The starting design is a 118-residue nanobody set against a peptidase A2 domain-containing protein from Acidobacteriota.

Target sequence: MAHTFSFRIKHDYDTTKTGITIPVELTDGSNVVQIDAKLDTGASFCIFERAYGEMLGLNVEGGAQALVSTANSTFQAFGHWLTMTALGFQFDVMVYFAADENIRRSVLGRRGFIDQLRLCLIEHDGELYVSKYDDE

Starting nanobody: QVQLQESGGGLVQAGGSLRLSCAGSGRTDGISQVAWFRQAPGKEREFVSSIYLDDGLTVYRDSVKGRFTIARDNAANAVYLQMNSLKPEDTAVYYCAASSIYSGKLYWGQGTQVTVSS

Backbone model:
Amino acid sequence: MAHTFSFRIKHDYDTTKTGITIPVELTDGSNVVQIDAKLDTGASFCIFERAYGEMLGLNVEGGAQALVSTANSTFQAFGHWLTMTALGFQFDVMVYFAADENIRRSVLGRRGFIDQLRLCLIEHDGELYVSKYDDE
Amino acid sequence: QVQLQESGGGLVQAGGSLRLSCAGSGRTDGISQVAWFRQAPGKEREFVSSIYLDDGLTVYRDSVKGRFTIARDNAANAVYLQMNSLKPEDTAVYYCAASSIYSGKLYWGQGTQVTVSS
Repeated sequence: MAHTFSFRIKHDYDTTKTGITIPVELTDGSNVVQIDAKLDTGASFCIFERAYGEMLGLNVEGGAQALVSTANSTFQAFGHWLTMTALGFQFDVMVYFAADENIRRSVLGRRGFIDQLRLCLIEHDGELYVSKYDDE
Repeated sequence: QVQLQESGGGLVQAGGSLRLSCAGSGRTDGISQVAWFRQAPGKEREFVSSIYLDDGLTVYRDSVKGRFTIARDNAANAVYLQMNSLKPEDTAVYYCAASSIYSGKLYWGQGTQVTVSS
């Protein structure tokens, strides 16, 4: 019994890098930052380093306070509602910035990225296939 | 194609309580998160609270944490915001917003006025 899926976008990534890197753009409507983020199925949210929030001109602590987890750590972060562009898709989404400036991880997690997509990962070939959740 | 309707706003004395409701209609099956924002005259719209609809996780703006509670109505496509210990600085138009996994867009209601008198 086979299952067949179709995808609209193919993203080629460099298998020699640590992690599966996806270029991301964040904007609050006035300022823009470009981020190389890593796909992380173990992260509950999209979480970015504090410096990117500061580059957008945000009052980081003025966001929604949360304790967030990635695959190997838990830390305080602040949620801000922004527009995120990745892989040709645009998302109005809450993203989180780490409170501690020494957290040097930027990840695309389950809420706000993975949960809006259908994904197929072929690591051997460095291929990530993507469609919006309801795109056939 | 999600339509949101807020209700429950009004005039209340400081220290009092109000309950806001956000009812959804149309294509609501793809809503992943519902949020409340507020905007006071002459100020920018600011985040107040949100709830993730898959597991009920709630997040709050620091200034309302402990006073406001966001929750999902078990029987309806509705989310409410219980506002206790209201202060004059809570006076604002409160907007409900919903995030859809289908569009990636945030959909907004029309707003409901909350006025807290001293």

Numbering runs sequentially along each chain, not by an antibody scheme. All structures and effects on binding here are computed predictions, not measurements.

The nanobody surrounds the target's Trp81 with Gln33, Ala35, Phe37, Ser99 and Leu106, while its framework Phe47 lies against target Ala64 and Met94. CDR2 covers target Phe45 and Arg111, and CDR3 reaches target Asp92, Gln116, Tyr133 and Asp134. Each mutant is compared with the template, meaning the best design so far.

When D55Q is modeled, the complex is strongly destabilized. The binder's Asp55, in CDR2, forms a salt bridge with target Arg111, whereas glutamine offers only a neutral hydrogen bond. A backbone hydrogen bond between binder Tyr60 and target Gln65 also disappears. The arginine seems to favor a charged partner here.

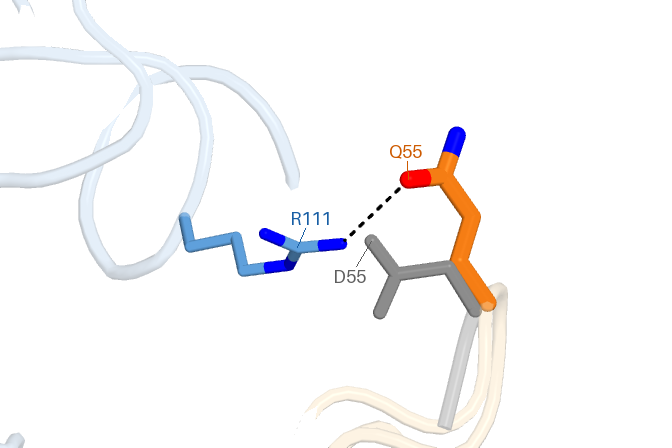
D55Q beside target Arg111, with the old side chain in gray, the new one in orange and target residues in blue. In every panel, a dashed line is a polar contact in that particular model; the text follows the consensus of the predictions, so the two can differ.

The K105F mutant is predicted to bind far more loosely than the template. Lys105 in CDR3 only grazes target Asp92, and with phenylalanine the nanobody has no reliable placement. Losing a positive charge near an aspartate may matter, but so slight a contact does not explain the result.

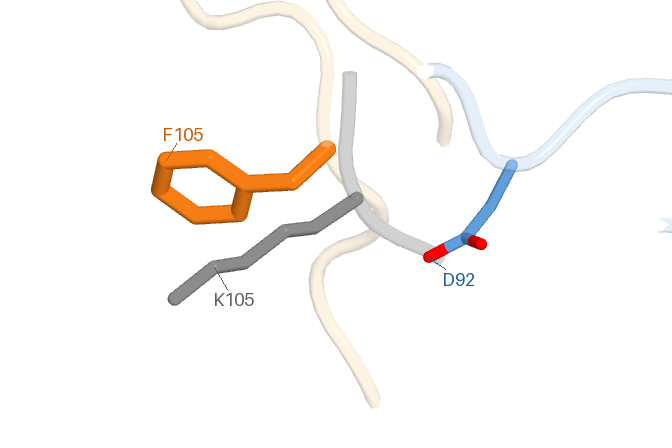
K105F with target Asp92.

With Y52N, modeled binding drops sharply. Tyr52 in CDR2 rests against target Phe45 and Arg111 and hydrogen-bonds to target Tyr96. The asparagine mutant finds no dependable binding position, presumably because a short amide replaces neither the ring's surface nor its reach.

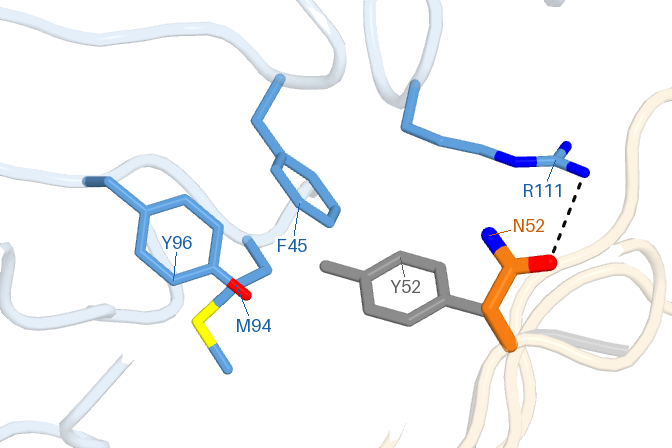
Y52N with target Phe45, Met94, Tyr96 and Arg111.

The V59I mutant is expected to bind more strongly than the template. In CDR2, Val59 touches target Ala64, while the longer isoleucine reaches Met94, a plausible hydrophobic partner. Binder Leu106 also gains contact with target Asp92. The gain comes despite the loss of binder Ala35's contact with Trp81 and of the hydrogen bonds from binder Tyr52 and Tyr60. V59I enters the template.

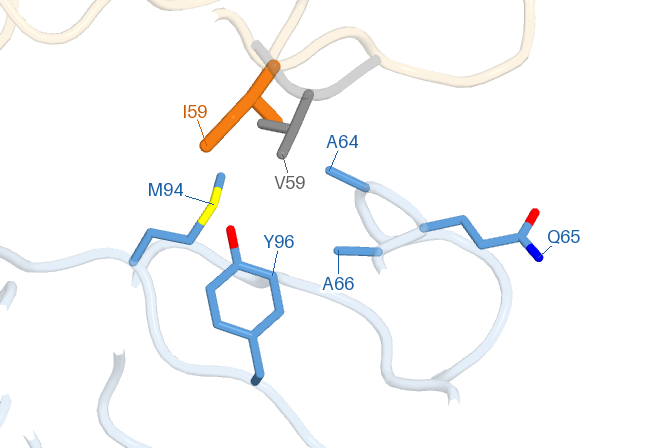
V59I with target Ala64, Gln65, Ala66, Met94 and Tyr96.

Predicted affinity for S100L is badly compromised. Serine and leucine alike merely brush target Gln116 from this CDR3 position. Elsewhere, binder Ile59 loses target Met94, and binder Arg61 gains a hydrogen bond to the backbone of target Gly62. The added bulk may shift the nanobody, though the local contacts give no clear cause.

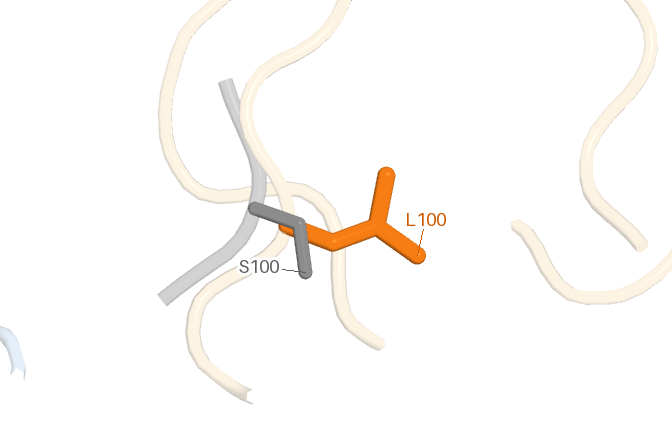
S100L, with no target residue close enough to be drawn.

Once S99H is introduced, the nanobody becomes a tighter binder in the model. In the template, Ser99 of CDR3 makes only glancing contact with target Asp92. Histidine hydrogen-bonds to both the Asp92 backbone and Gln116, suggesting that its longer, polar side chain spans a gap that serine cannot. S99H is carried forward.

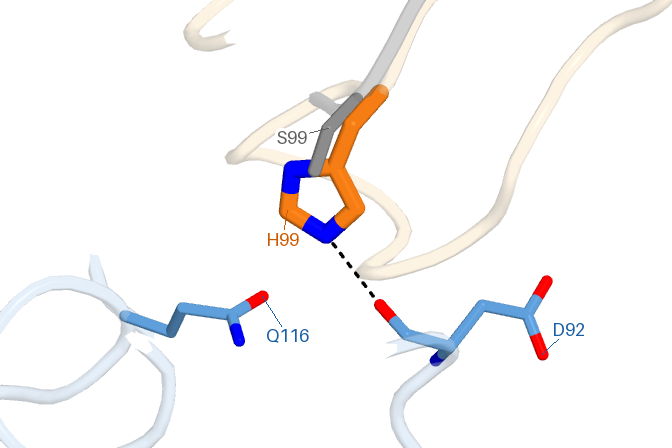
S99H with target Asp92 and Gln116.

Modeling L106F destabilizes the complex severely. Leu106 in CDR3 sits against target Trp81 and Asp92, and its backbone hydrogen-bonds to the latter. With phenylalanine, no trustworthy arrangement emerges. Both side chains are hydrophobic, so the larger, rigid ring is probably the wrong shape for this space.

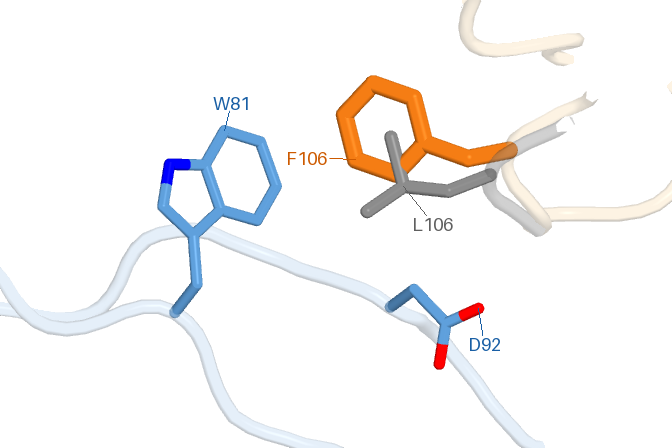
L106F with target Trp81 and Asp92.

S50G is predicted to bind more tightly than the template. Neither serine nor glycine at this CDR2 position keeps a steady contact with the target, so the effect appears indirect, perhaps giving neighbors room to settle. Binder Gln33 gains a hydrogen bond to target Trp81, Tyr52 recovers its bond to Tyr96, and Ile59 adds contact with Ala64. Binder Tyr102 loses a backbone hydrogen bond to target Lys132, and Leu106 no longer lies against Asp92. S50G joins the template.

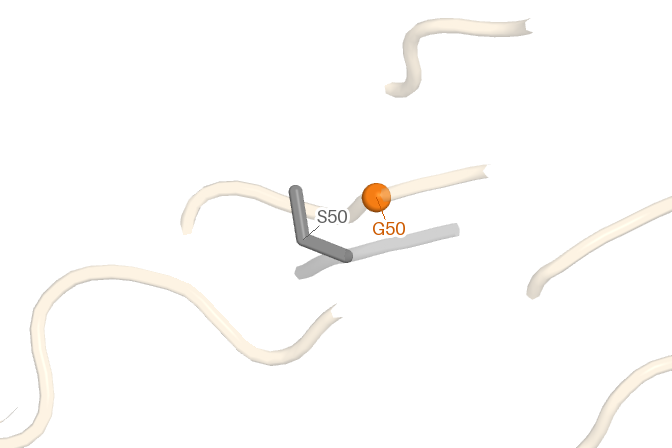
S50G, with no target residue near enough to be shown.

With S103H, computed binding holds about steady. Both side chains only skim target Lys132 from CDR3, so the histidine adds no evident interaction. The template keeps Ser103.

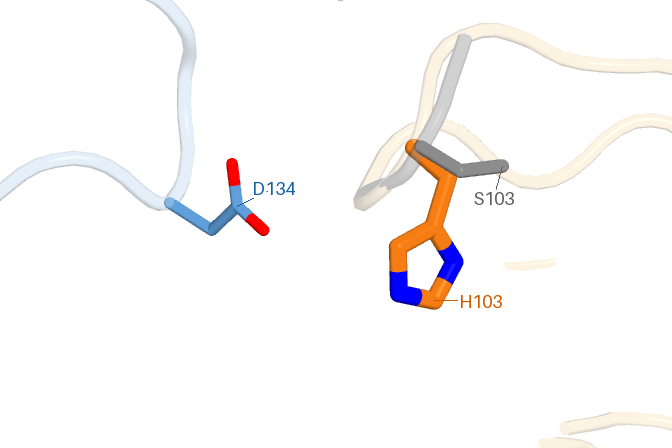
S103H with target Asp134.

The I59V mutant is expected to bind about as strongly as the template. Valine keeps target Ala64 but gives up Met94. Since isoleucine was favored earlier, its advantage seems to depend on the surrounding design, which now includes His99 and Gly50. Ile59 stays.

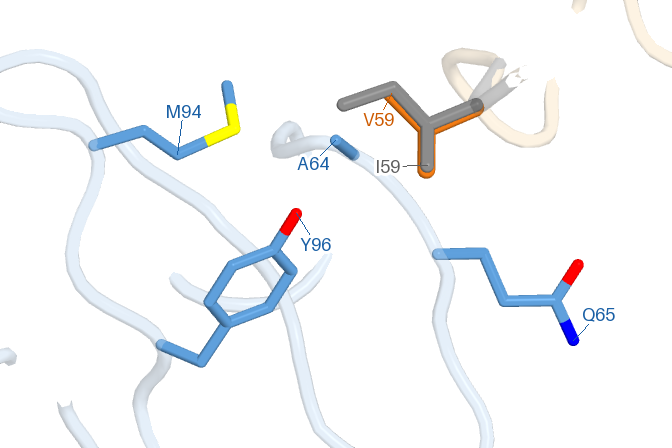
I59V with target Ala64, Gln65, Met94 and Tyr96.

Predicted affinity for Y102R is essentially unaltered. Arginine lies along target Tyr133 and Asp134, just as the CDR3 tyrosine does, and binder Ile101 gains contact with target Gln116. No salt bridge to Asp134 appears, which may be why the new charge brings no benefit. The change is not kept.

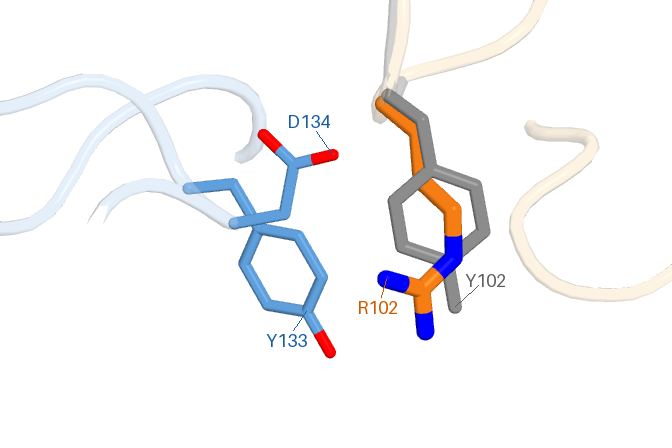
Y102R with target Tyr133 and Asp134.

Once Y52S is introduced, the nanobody becomes a much weaker binder in the model, with no reliable position on the target. Serine retains a hydroxyl but lacks the ring that meets target Phe45 and Arg111 and carries that hydroxyl out to Tyr96. Together with Y52N, this suggests that a small polar group is not enough.

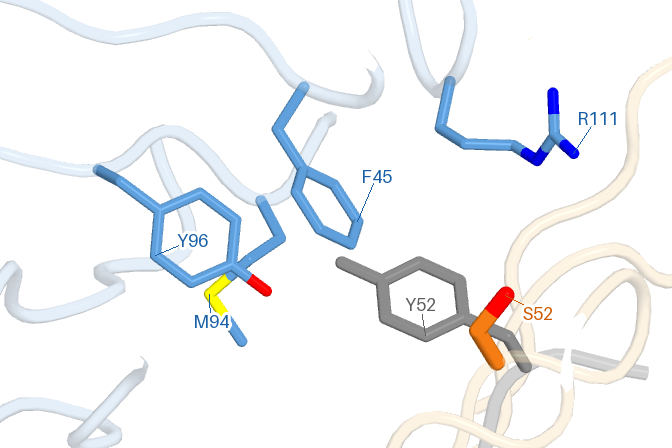
Y52S with target Phe45, Met94, Tyr96 and Arg111.

When I59L is modeled, the complex is about as stable as before. Leucine touches target Ala64 and Met94, as isoleucine does, so this hydrophobic patch appears indifferent to where the side chain branches. The template is unchanged.

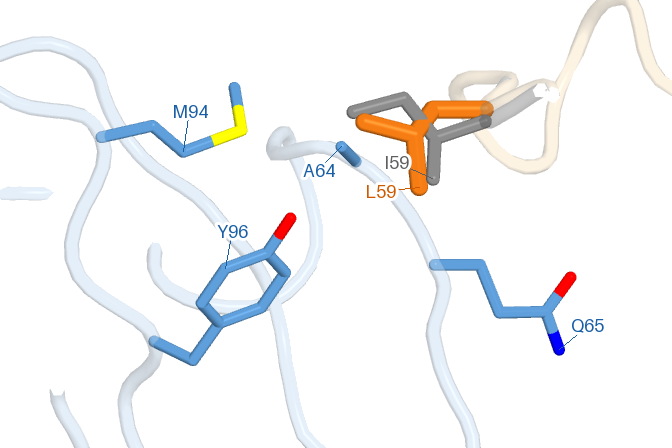
I59L with target Ala64, Gln65, Met94 and Tyr96.

The Y102G mutant is predicted to be on par with the template. Removing the ring gives up close contact with target Tyr133 and Asp134, leaving only faint touches on Lys132 and Asp134. With arginine also tolerated, this side chain probably contributes little. The template retains Tyr102.

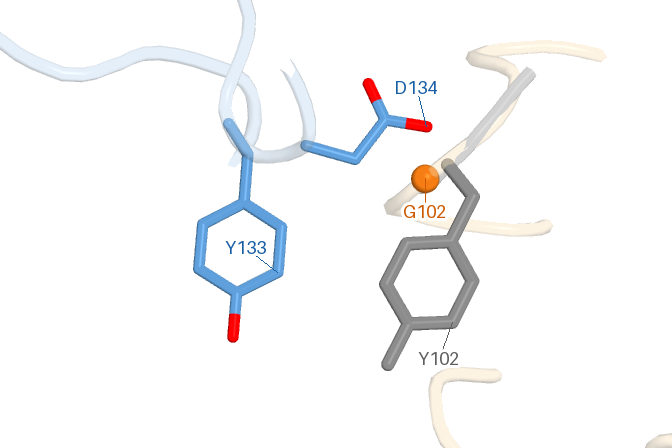
Y102G with target Tyr133 and Asp134.

With H99Q, modeled binding falls steeply. Glutamine preserves the hydrogen bond to the target's Asp92 backbone but loses histidine's close fit against Trp81, Asp92 and Gln116. Binder Gln33 also loses its hydrogen bond to Trp81, Phe47 leaves Ala64 and Tyr52 leaves Phe45, while binder Asp62 gains a backbone bond to target Gly63. The histidine ring's shape apparently matters beyond that one preserved bond. His99 stays.

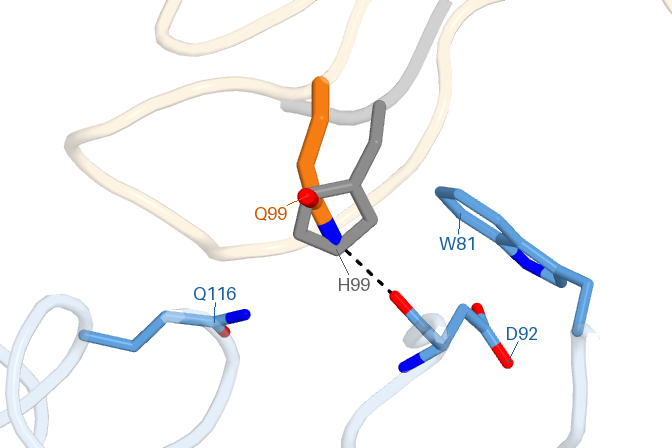
H99Q with target Trp81, Asp92 and Gln116.

The best design overall is S50G/V59I/S99H, which has a confidently modeled interface and is predicted to bind far better than the start.

Final nanobody: QVQLQESGGGLVQAGGSLRLSCAGSGRTDGISQVAWFRQAPGKEREFVSGIYLDDGLTIYRDSVKGRFTIARDNAANAVYLQMNSLKPEDTAVYYCAAHSIYSGKLYWGQGTQVTVSS

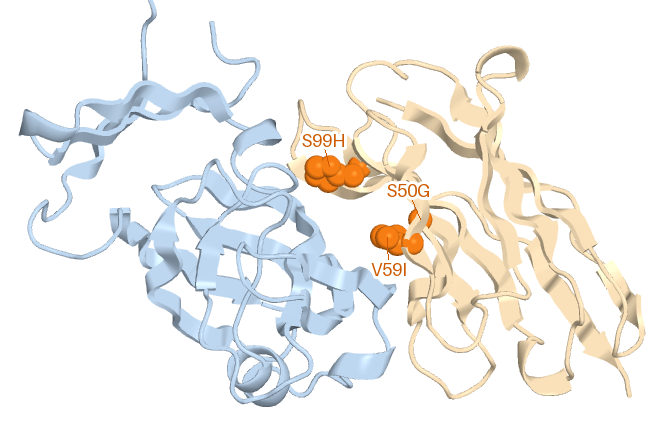
The whole final complex, with the target in pale blue, the binder in pale orange and side chains that differ from the start as orange spheres.

Against this target, the predictions favor an aromatic side chain at binder position 52, where tyrosine meets target Phe45, Tyr96 and Arg111, and a negative charge at 55 to pair with Arg111. Around target Trp81 and Asp92, they favor histidine at 99 and leucine at 106. Glycine is preferred to serine at 50, and valine, isoleucine or leucine all serve at 59, by the Ala64 and Met94 patch, in the later template. Binder Gln33, Phe37, Phe47 and Asp54 and the backbone of Gly104 also form part of the interface, but none was varied.

Positions 102 and 103 tolerate the changes tried without predicted gain. The models argue against small polar residues at 52, neutralizing 55, glutamine at 99, and bulkier hydrophobic side chains at 100, 105 or 106, even though 100 and 105 hardly contact the target.